Client: The target is a thiol-disulfide isomerase/thioredoxin from Bacteroidota.

Target sequence: MKKLILITFLLASILTNAQSSNDDYAKSSVLKIGDSFPIFNYLDKDGKSHESSEFKGKVILINFFATWCGPCMIEMPLLEKEIWEPYKSNNNFKLISFGRDHSLNEINNFIKLKNFNFEICPDKGKLIYNQFATQYIPRNYLVDKNGKIIYISVGYSDEDFKILKGKIKSLL

Starting minibinder: DLEDELIRILQRIVEAQIRELRRQLREVRRWAEREWRRRGGLNPDMEKYMDDEEERLERKIRMSKRNMRMLRRLEKM

A model of the two together, with the target as the first chain:
């Protein structure tokens, strides 16, 4: 009885340690699960201004990365292959990545080098990133059709990516 | 018995966790070394990212090691 209780506690600890969430990640999140998706302006790769209200009513995946971030470079080919490609023709889905503290020129050079086909935009000065978080990349924010953040991942793990895919599928 | 079998299963899971976390830590260090060679150093923002990620992974490894120690103690009960 006492031994089984301790095993159950350890199982919970083992599962918690497998998750990407920890105190530092939680403290670095400005927006949390349940919060409304913010209204912000952004530039597309052509330098044209847009407003995030354009995504209203869609399932939205917002990704934050930097070109020098190793885990981001592992994740982005998977974002293309396993999320963008299956859902690119679904009008109820929006994938957009922001290069944290990257200029328009840096983003365009990156797109040319990597040939990714999903939308990748600058975020010079972290003006967009700072509304979501204070620290750490990559980050994914999944927003449902009602504009509510329903899932957040910080850093990259195969397990978190699998969860992200499953949630997108269930919403679409 | 059942409790002993559960402990052994959890030990195997924790061992796999430690191996994977160590692999990720090596990858972070390899990325840092690659960027250092390419750029002749790291800017402060990149350096903070690499340090923060390394610290995060090291904390998770310490937690996995603690879980293994607790499982070994339970095995002796």
């Amino acid at each position: 009885m006492k031994k089984l209780i301790l095993i159950t506690f350890l199982l919970a600890s083992i599962l918690t340690n497998a998750q990407s969430s920890n105190d530092d990640y939680a403290k670095s999140s400005v927006l949390k699960i349940g919060d409304s998706f913010p209204i912000f302006n952004y530039l597309d790769k052509d330098g044209k201004s847009h407003e995030s209200s354009e995504f209203k009513g869609k399932v939205i995946l917002i990704n934050f990365f930097a070109t020098w971030c190793g885990p981001c470079m592992i994740e982005m080919p998977l974002l293309e292959k396993e999320i963008w490609e299956p859902y690119k023709s679904n009008n109820n889905f929006k994938l957009i990545s922001f290069g944290r503290d990257h200029s328009l020129n840096e983003i365009n050079n990156f797109i040319k080098l990597k040939n990714f086909n999903f939308e990748i935009c600058p975020d010079k000065g972290k003006l967009i990133y700072n509304q979501f978080a204070t620290q750490y990349i990559p980050r994914n924010y999944l927003v449902d059709k009602n504009g509510k953040i329903i899932y957040i991942s910080v850093g990259y793990s195969d397990e978190d990516f699998k969860i992200l895919k499953g949630k997108i599928k269930s919403l679409l | 018995d059942l409790e002993d079998e559960l402990i052994r299963i959890l030990q195997r899971i924790v061992e796999a966790q430690i191996r994977e976390l160590r692999r990720q830590l090596r990858e972070v260090r390899r990325w840092a070394e690659r960027e250092w060679r390419r750029r002749g150093g790291l800017n402060p923002d990149m350096e903070k990212y690499m340090d923060d990620e390394e610290e995060r992974l090291e904390r998770k490894i310490r937690m996995s090691k603690r879980n293994m120690r607790m499982l070994r103690r339970l095995e002796k009960m």

Consultant: Every structure here is predicted, and every outcome comes from comparing computed interfaces rather than from measurement.

Client: What do Q17N and S64A do in the first step?

Consultant: Predicted binding is far stronger, and both enter the running best. Binder Q17, in helix 1, gives up a hydrogen bond to the backbone of target I14, and S64, in helix 2, gives up one to target N17. Their replacements only graze the target, but binder D45 gains a salt bridge to target K126. Smaller side chains may let the helices settle better, though neither mutation can be credited separately.

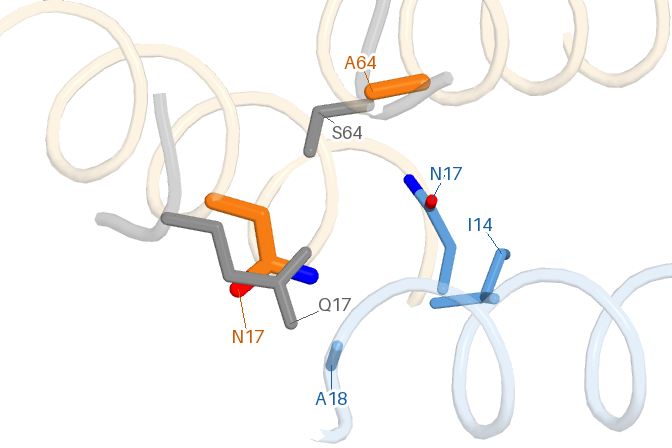
Q17N and S64A, with old side chains in gray, new ones in orange, and target I14, N17 and A18 in blue. Only one of the repeated predictions is pictured each time, with dashes for its possible hydrogen bonds; the description keeps to bonds found in a majority of the models.

Client: How about adding R39F, M46W and R56I?

Consultant: They give much lower predicted affinity and are dropped. In the running best, binder R39 hydrogen-bonds to target T67, M46 rests on target W68, and R56 lies against target D24, Y25 and Y136. The variant has no reliable placement, so the blame cannot be divided.

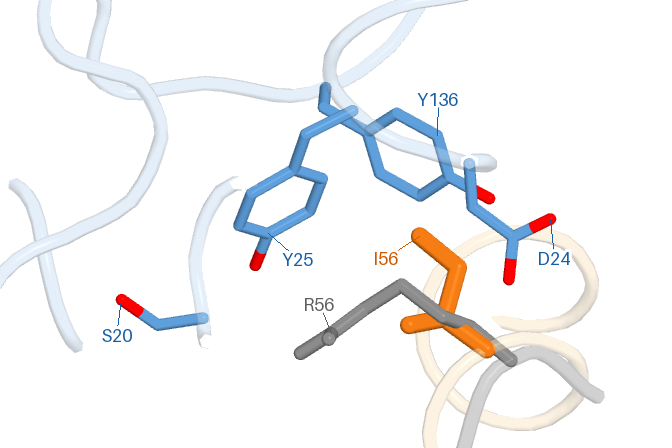
R56I overlaid on the earlier pose, near target D24, Y25 and Y136.

Client: And E35D, R56S and E75Q?

Consultant: Predicted binding is far weaker, with no trustworthy pose. Beforehand, binder E35 touches target W68 and E75 just brushes target K3. Serine is probably too short to reproduce R56's packing and its hydrogen bond to target Y25, but the other mutations may contribute.

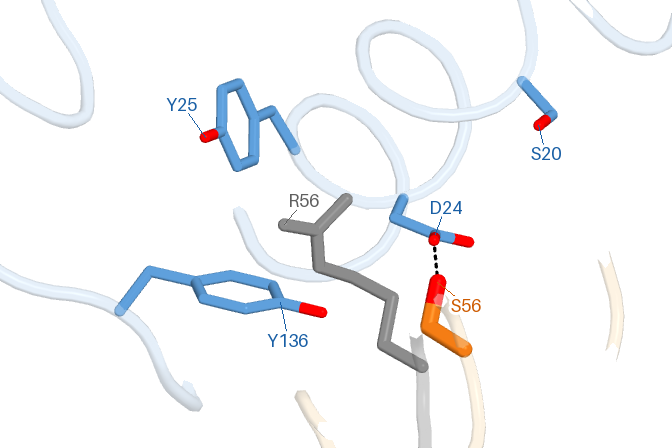
R56S beside target D24, Y25 and Y136.

Client: What happens with R59E, A64I and M70V, all in helix 2?

Consultant: Predicted affinity is much lower, and the binder's position becomes uncertain. Binder R59 forms a salt bridge with target D24, which glutamate would be expected to repel. Isoleucine might also crowd target N17, and valine might fall short of target L10, which M70 touches.

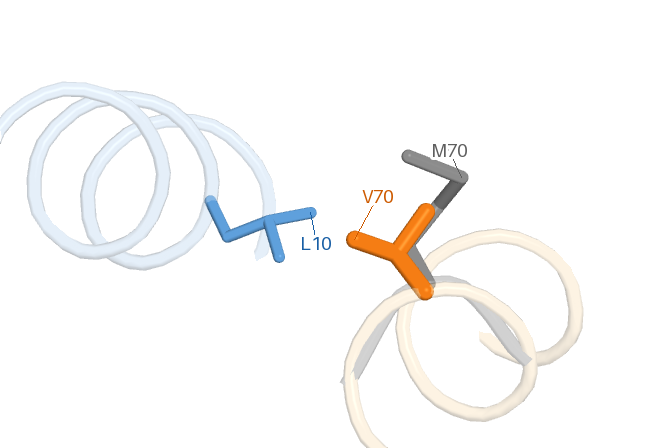
M70V superimposed on the earlier pose, with target L10.

Client: What about W31F with R56T?

Consultant: This pair makes predicted binding far weaker. In the running best, binder W31 in helix 1 sits against target G70, and R56 reaches target Y25. Both replacements are smaller and may leave gaps, but there is no dependable pose to confirm that.

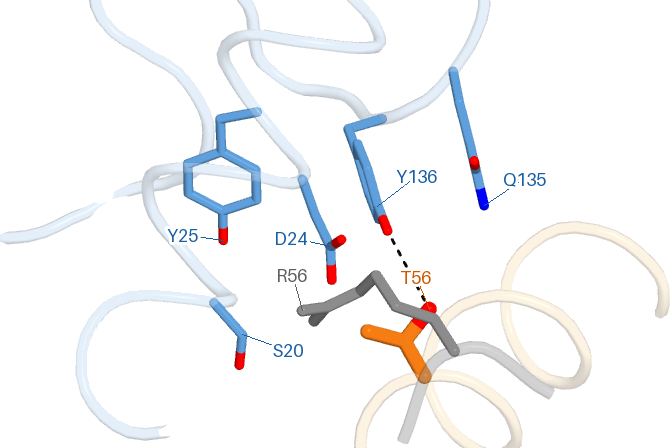
R56T among target D24, Y25, Q135 and Y136.

Client: How do D4E, M46W and M77W fare?

Consultant: Much lower predicted affinity rules them out. The binder's terminal W77 does settle against target K3 and L6. However, position 4 loses its salt bridge to target K3, position 46 leaves target W68, and binder D45 parts from target R100. The added contact at the tip apparently cannot offset those losses.

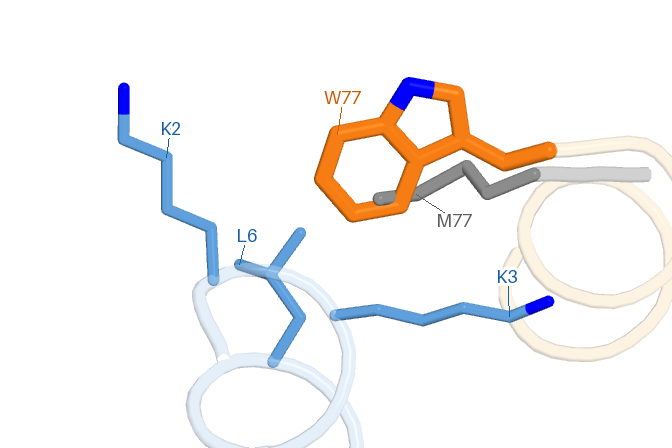
M77W near target K2, K3 and L6, with the old binder laid onto the new pose.

Client: What does N67Q do alone?

Consultant: Predicted binding is about the same, so N67 stays. In helix 2, it hydrogen-bonds to target S13 and touches target I14. The longer glutamine keeps both contacts and also reaches target L10 and the S13 backbone, while binder R39 loses its bond to target T67. Extra local contacts need not improve the whole interface.

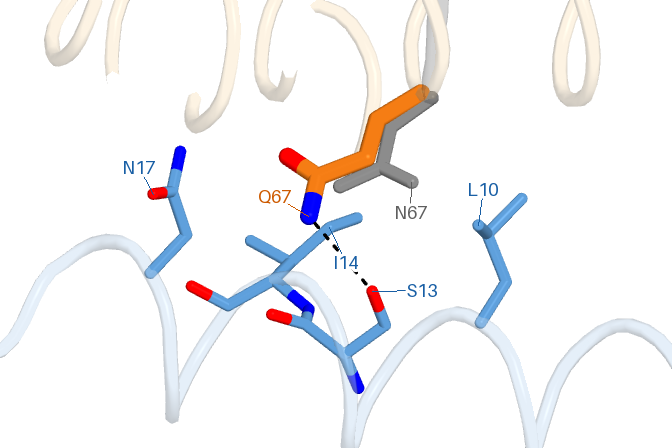
N67Q with target L10, S13, I14 and N17.

Client: And M46Q alone?

Consultant: Predicted affinity is far lower. Binder M46, in helix 2, lies against target W68, and with glutamine there the complex has no convincing arrangement. The side chains are similar in length, which suggests that methionine's nonpolar character suits the indole ring better than an amide does.

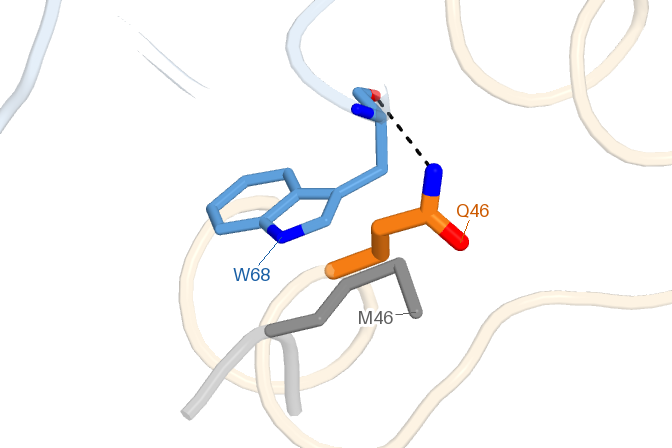
M46Q next to target W68.

Client: What comes of D45E, E53A and M70Q?

Consultant: The result is much weaker predicted binding, without a reliable pose. Binder D45 pairs with target R100 and K126 but sits near the negative D101, so extra length could upset that balance. Alanine cannot supply E53's hydrogen bond to target Y25, and M70Q changes a contact with target L10. This step cannot separate their effects.

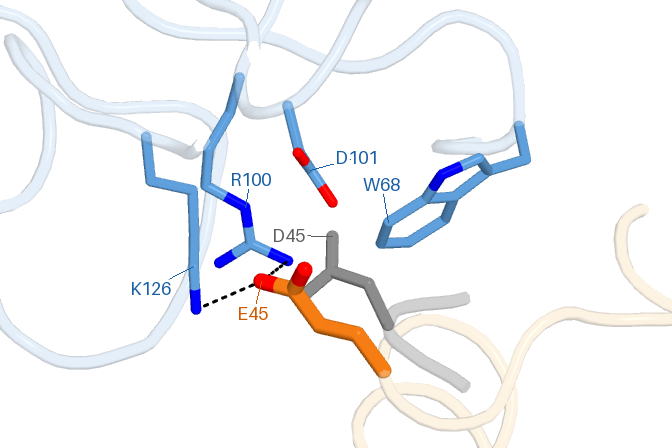
D45E amid target W68, R100, D101 and K126.

Client: How about R39K, L74F and E75I?

Consultant: Predicted affinity is far lower, and no clear placement emerges. Binder L74, near the end of helix 2, nestles among target L6, I7 and L10, where a rigid ring may fit poorly. R39K could also disturb the bond to target T67, while E75 has little contact to lose.

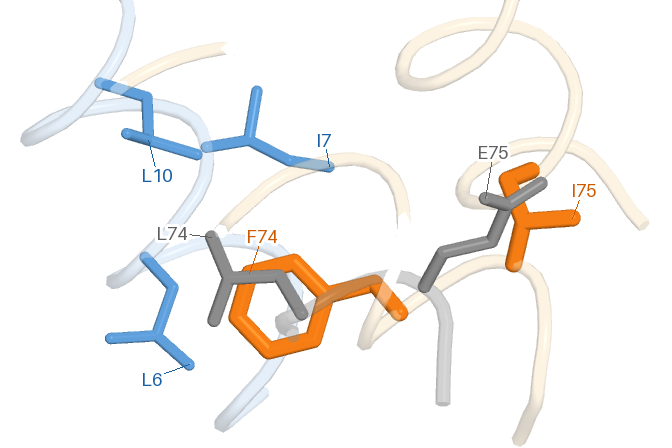
L74F and E75I with target L6, I7 and L10.

Client: What does L21F do?

Consultant: Predicted binding is stronger, and F21 joins the running best. Binder L21, in helix 1, has no consistent target contact, whereas phenylalanine lies against target N17. The larger ring plausibly spans a gap that leucine cannot, and the gain comes despite binder Y49 losing touch with target Q135.

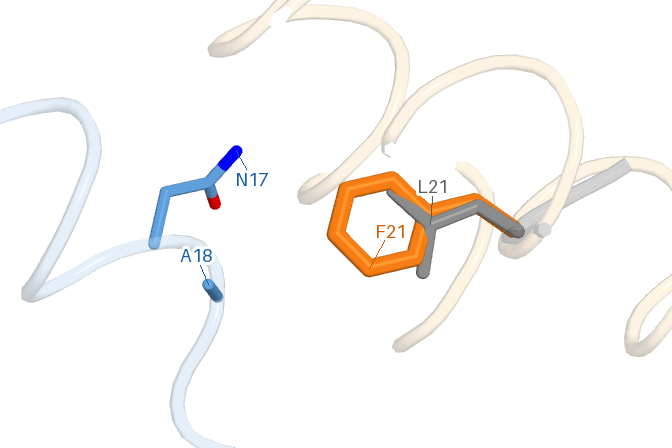
L21F beside target N17 and A18.

Client: On that background, what about V14A, M46Q and R66W?

Consultant: Together they give much lower predicted affinity and an unresolved pose. Alanine trims a side chain that meets target I14, while binder R66 has no regular partner on the target. M46Q, already damaging alone, may be explanation enough.

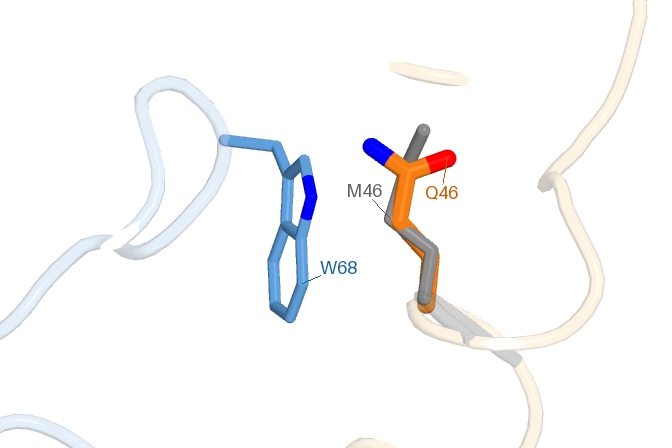
M46Q overlaid on the earlier pose, beside target W68.

Client: And M70E?

Consultant: Predicted affinity is essentially unchanged, and the running best keeps M70. Glutamate leans on target L10 as methionine does, presumably through its carbon stem, so this contact seems not to require methionine.

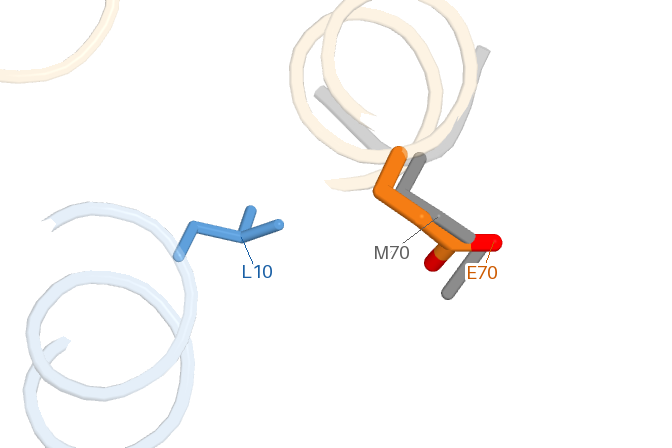
M70E with target L10.

Client: What does M46Q do alone, now that F21 is present?

Consultant: Predicted binding is again far weaker. With methionine no longer against target W68, the binder has no dependable placement, and F21 does not compensate.

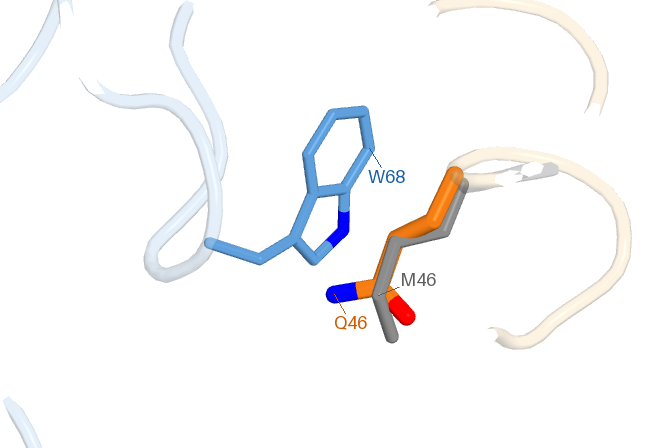
M46Q and target W68, with the variant placed on the earlier pose.

Client: What follows from E35Y, M46W and L74R?

Consultant: Far lower predicted affinity follows, with no credible pose. Binder E35 and M46 both touch target W68, and larger rings might crowd it. L74R also brings a charge to the greasy patch of target L6, I7 and L10. Either site could be responsible.

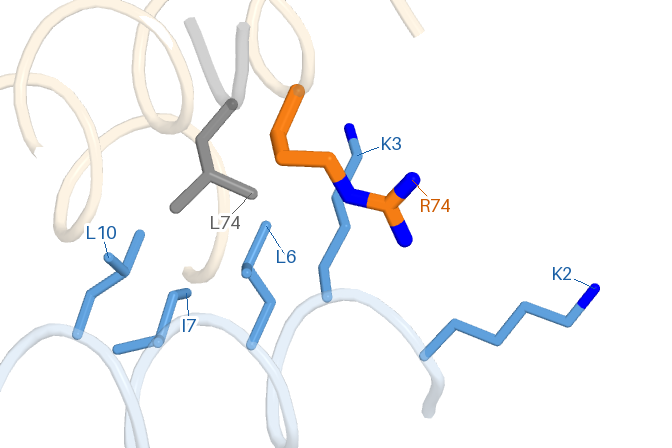
L74R near target K3, L6, I7 and L10.

Client: How does I13M fare?

Consultant: It leaves predicted binding about level and is not kept at this step. Binder I13, in helix 1, only skims target I14. The longer methionine makes fuller contact, but without a clear benefit.

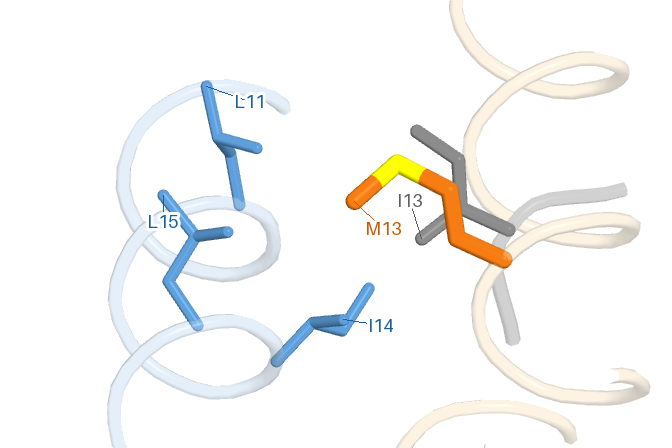
I13M alongside target L11, I14 and L15.

Client: And I13M together with K48E and M63K?

Consultant: Predicted affinity is higher, and all three enter the running best. Binder K48, in helix 2, hardly reaches target Q135, but E48 forms a salt bridge with target K126. M13 meets target I14, and K63 retains methionine's contact with target N17, though binder E3 and Y49 lose hydrogen bonds to the target backbone. Since I13M alone is neutral, the new charge pair is a plausible cause, but K48E is not isolated from M63K.

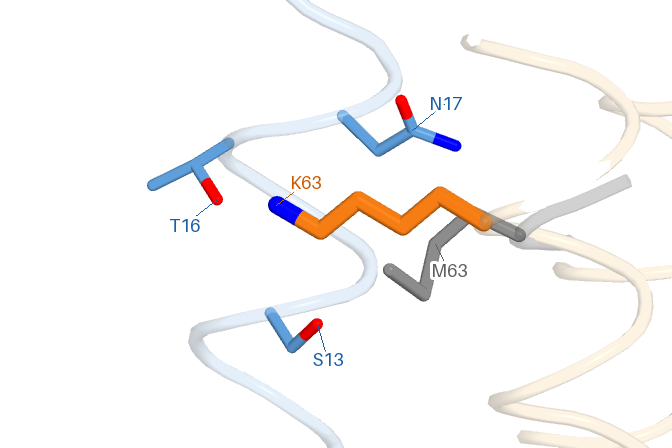
M63K near target S13, T16 and N17.

Client: What about D1S, E33D and M46Q?

Consultant: Predicted binding is much weaker, so the running best stands. Binder positions 1 and 33 have no lasting target contact before or after. Here Q46 still lies against target W68, while binder L74 loses target I7. Those contacts hardly explain so large a drop, though it matches the other M46Q results.

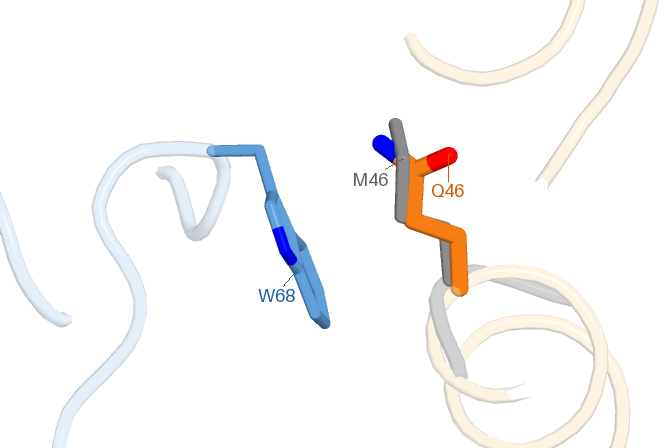
M46Q shown with target W68.

Client: Which design is best overall?

Consultant: The one carrying I13M, Q17N, L21F, K48E, M63K and S64A. Its predicted binding is far stronger than the starting design's, and its interface is modelled with confidence.

Final sequence: DLEDELIRILQRMVEANIREFRRQLREVRRWAEREWRRRGGLNPDMEEYMDDEEERLERKIRKAKRNMRMLRRLEKM

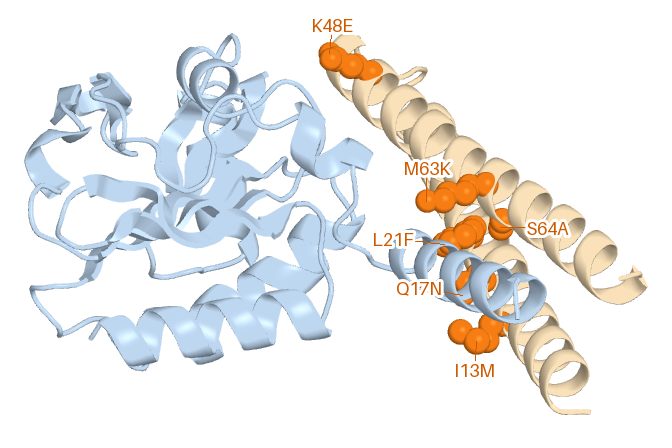
The final complex, with the target pale blue, the binder pale orange, and side chains that differ from the start as orange spheres.

Client: So what does this target want from a binder?

Consultant: Along the target's N-terminal helix, the predictions favor nonpolar side chains, with binder I7, L10, V14, L71 and L74 covering target L6, I7, L10 and I14. Near target N17 and A18, they favor phenylalanine at binder position 21 and, as a pair, the smaller asparagine and alanine at 17 and 64. Positions 13, 67 and 70 each tolerate an alternative.

The clearest preference is methionine at binder position 46, against target W68. The favored design also matches charges: binder D45 and E48 meet target K126, D45 also meets target R100, and D4 and R59 pair with target K3 and D24 respectively. Binder R56 spans target Y25 and Y136.

The predictions argue most firmly against glutamine at 46. They also discourage tryptophan there, shorter residues at 56, and a ring or charge at 74, although those warnings rest only on combined mutations.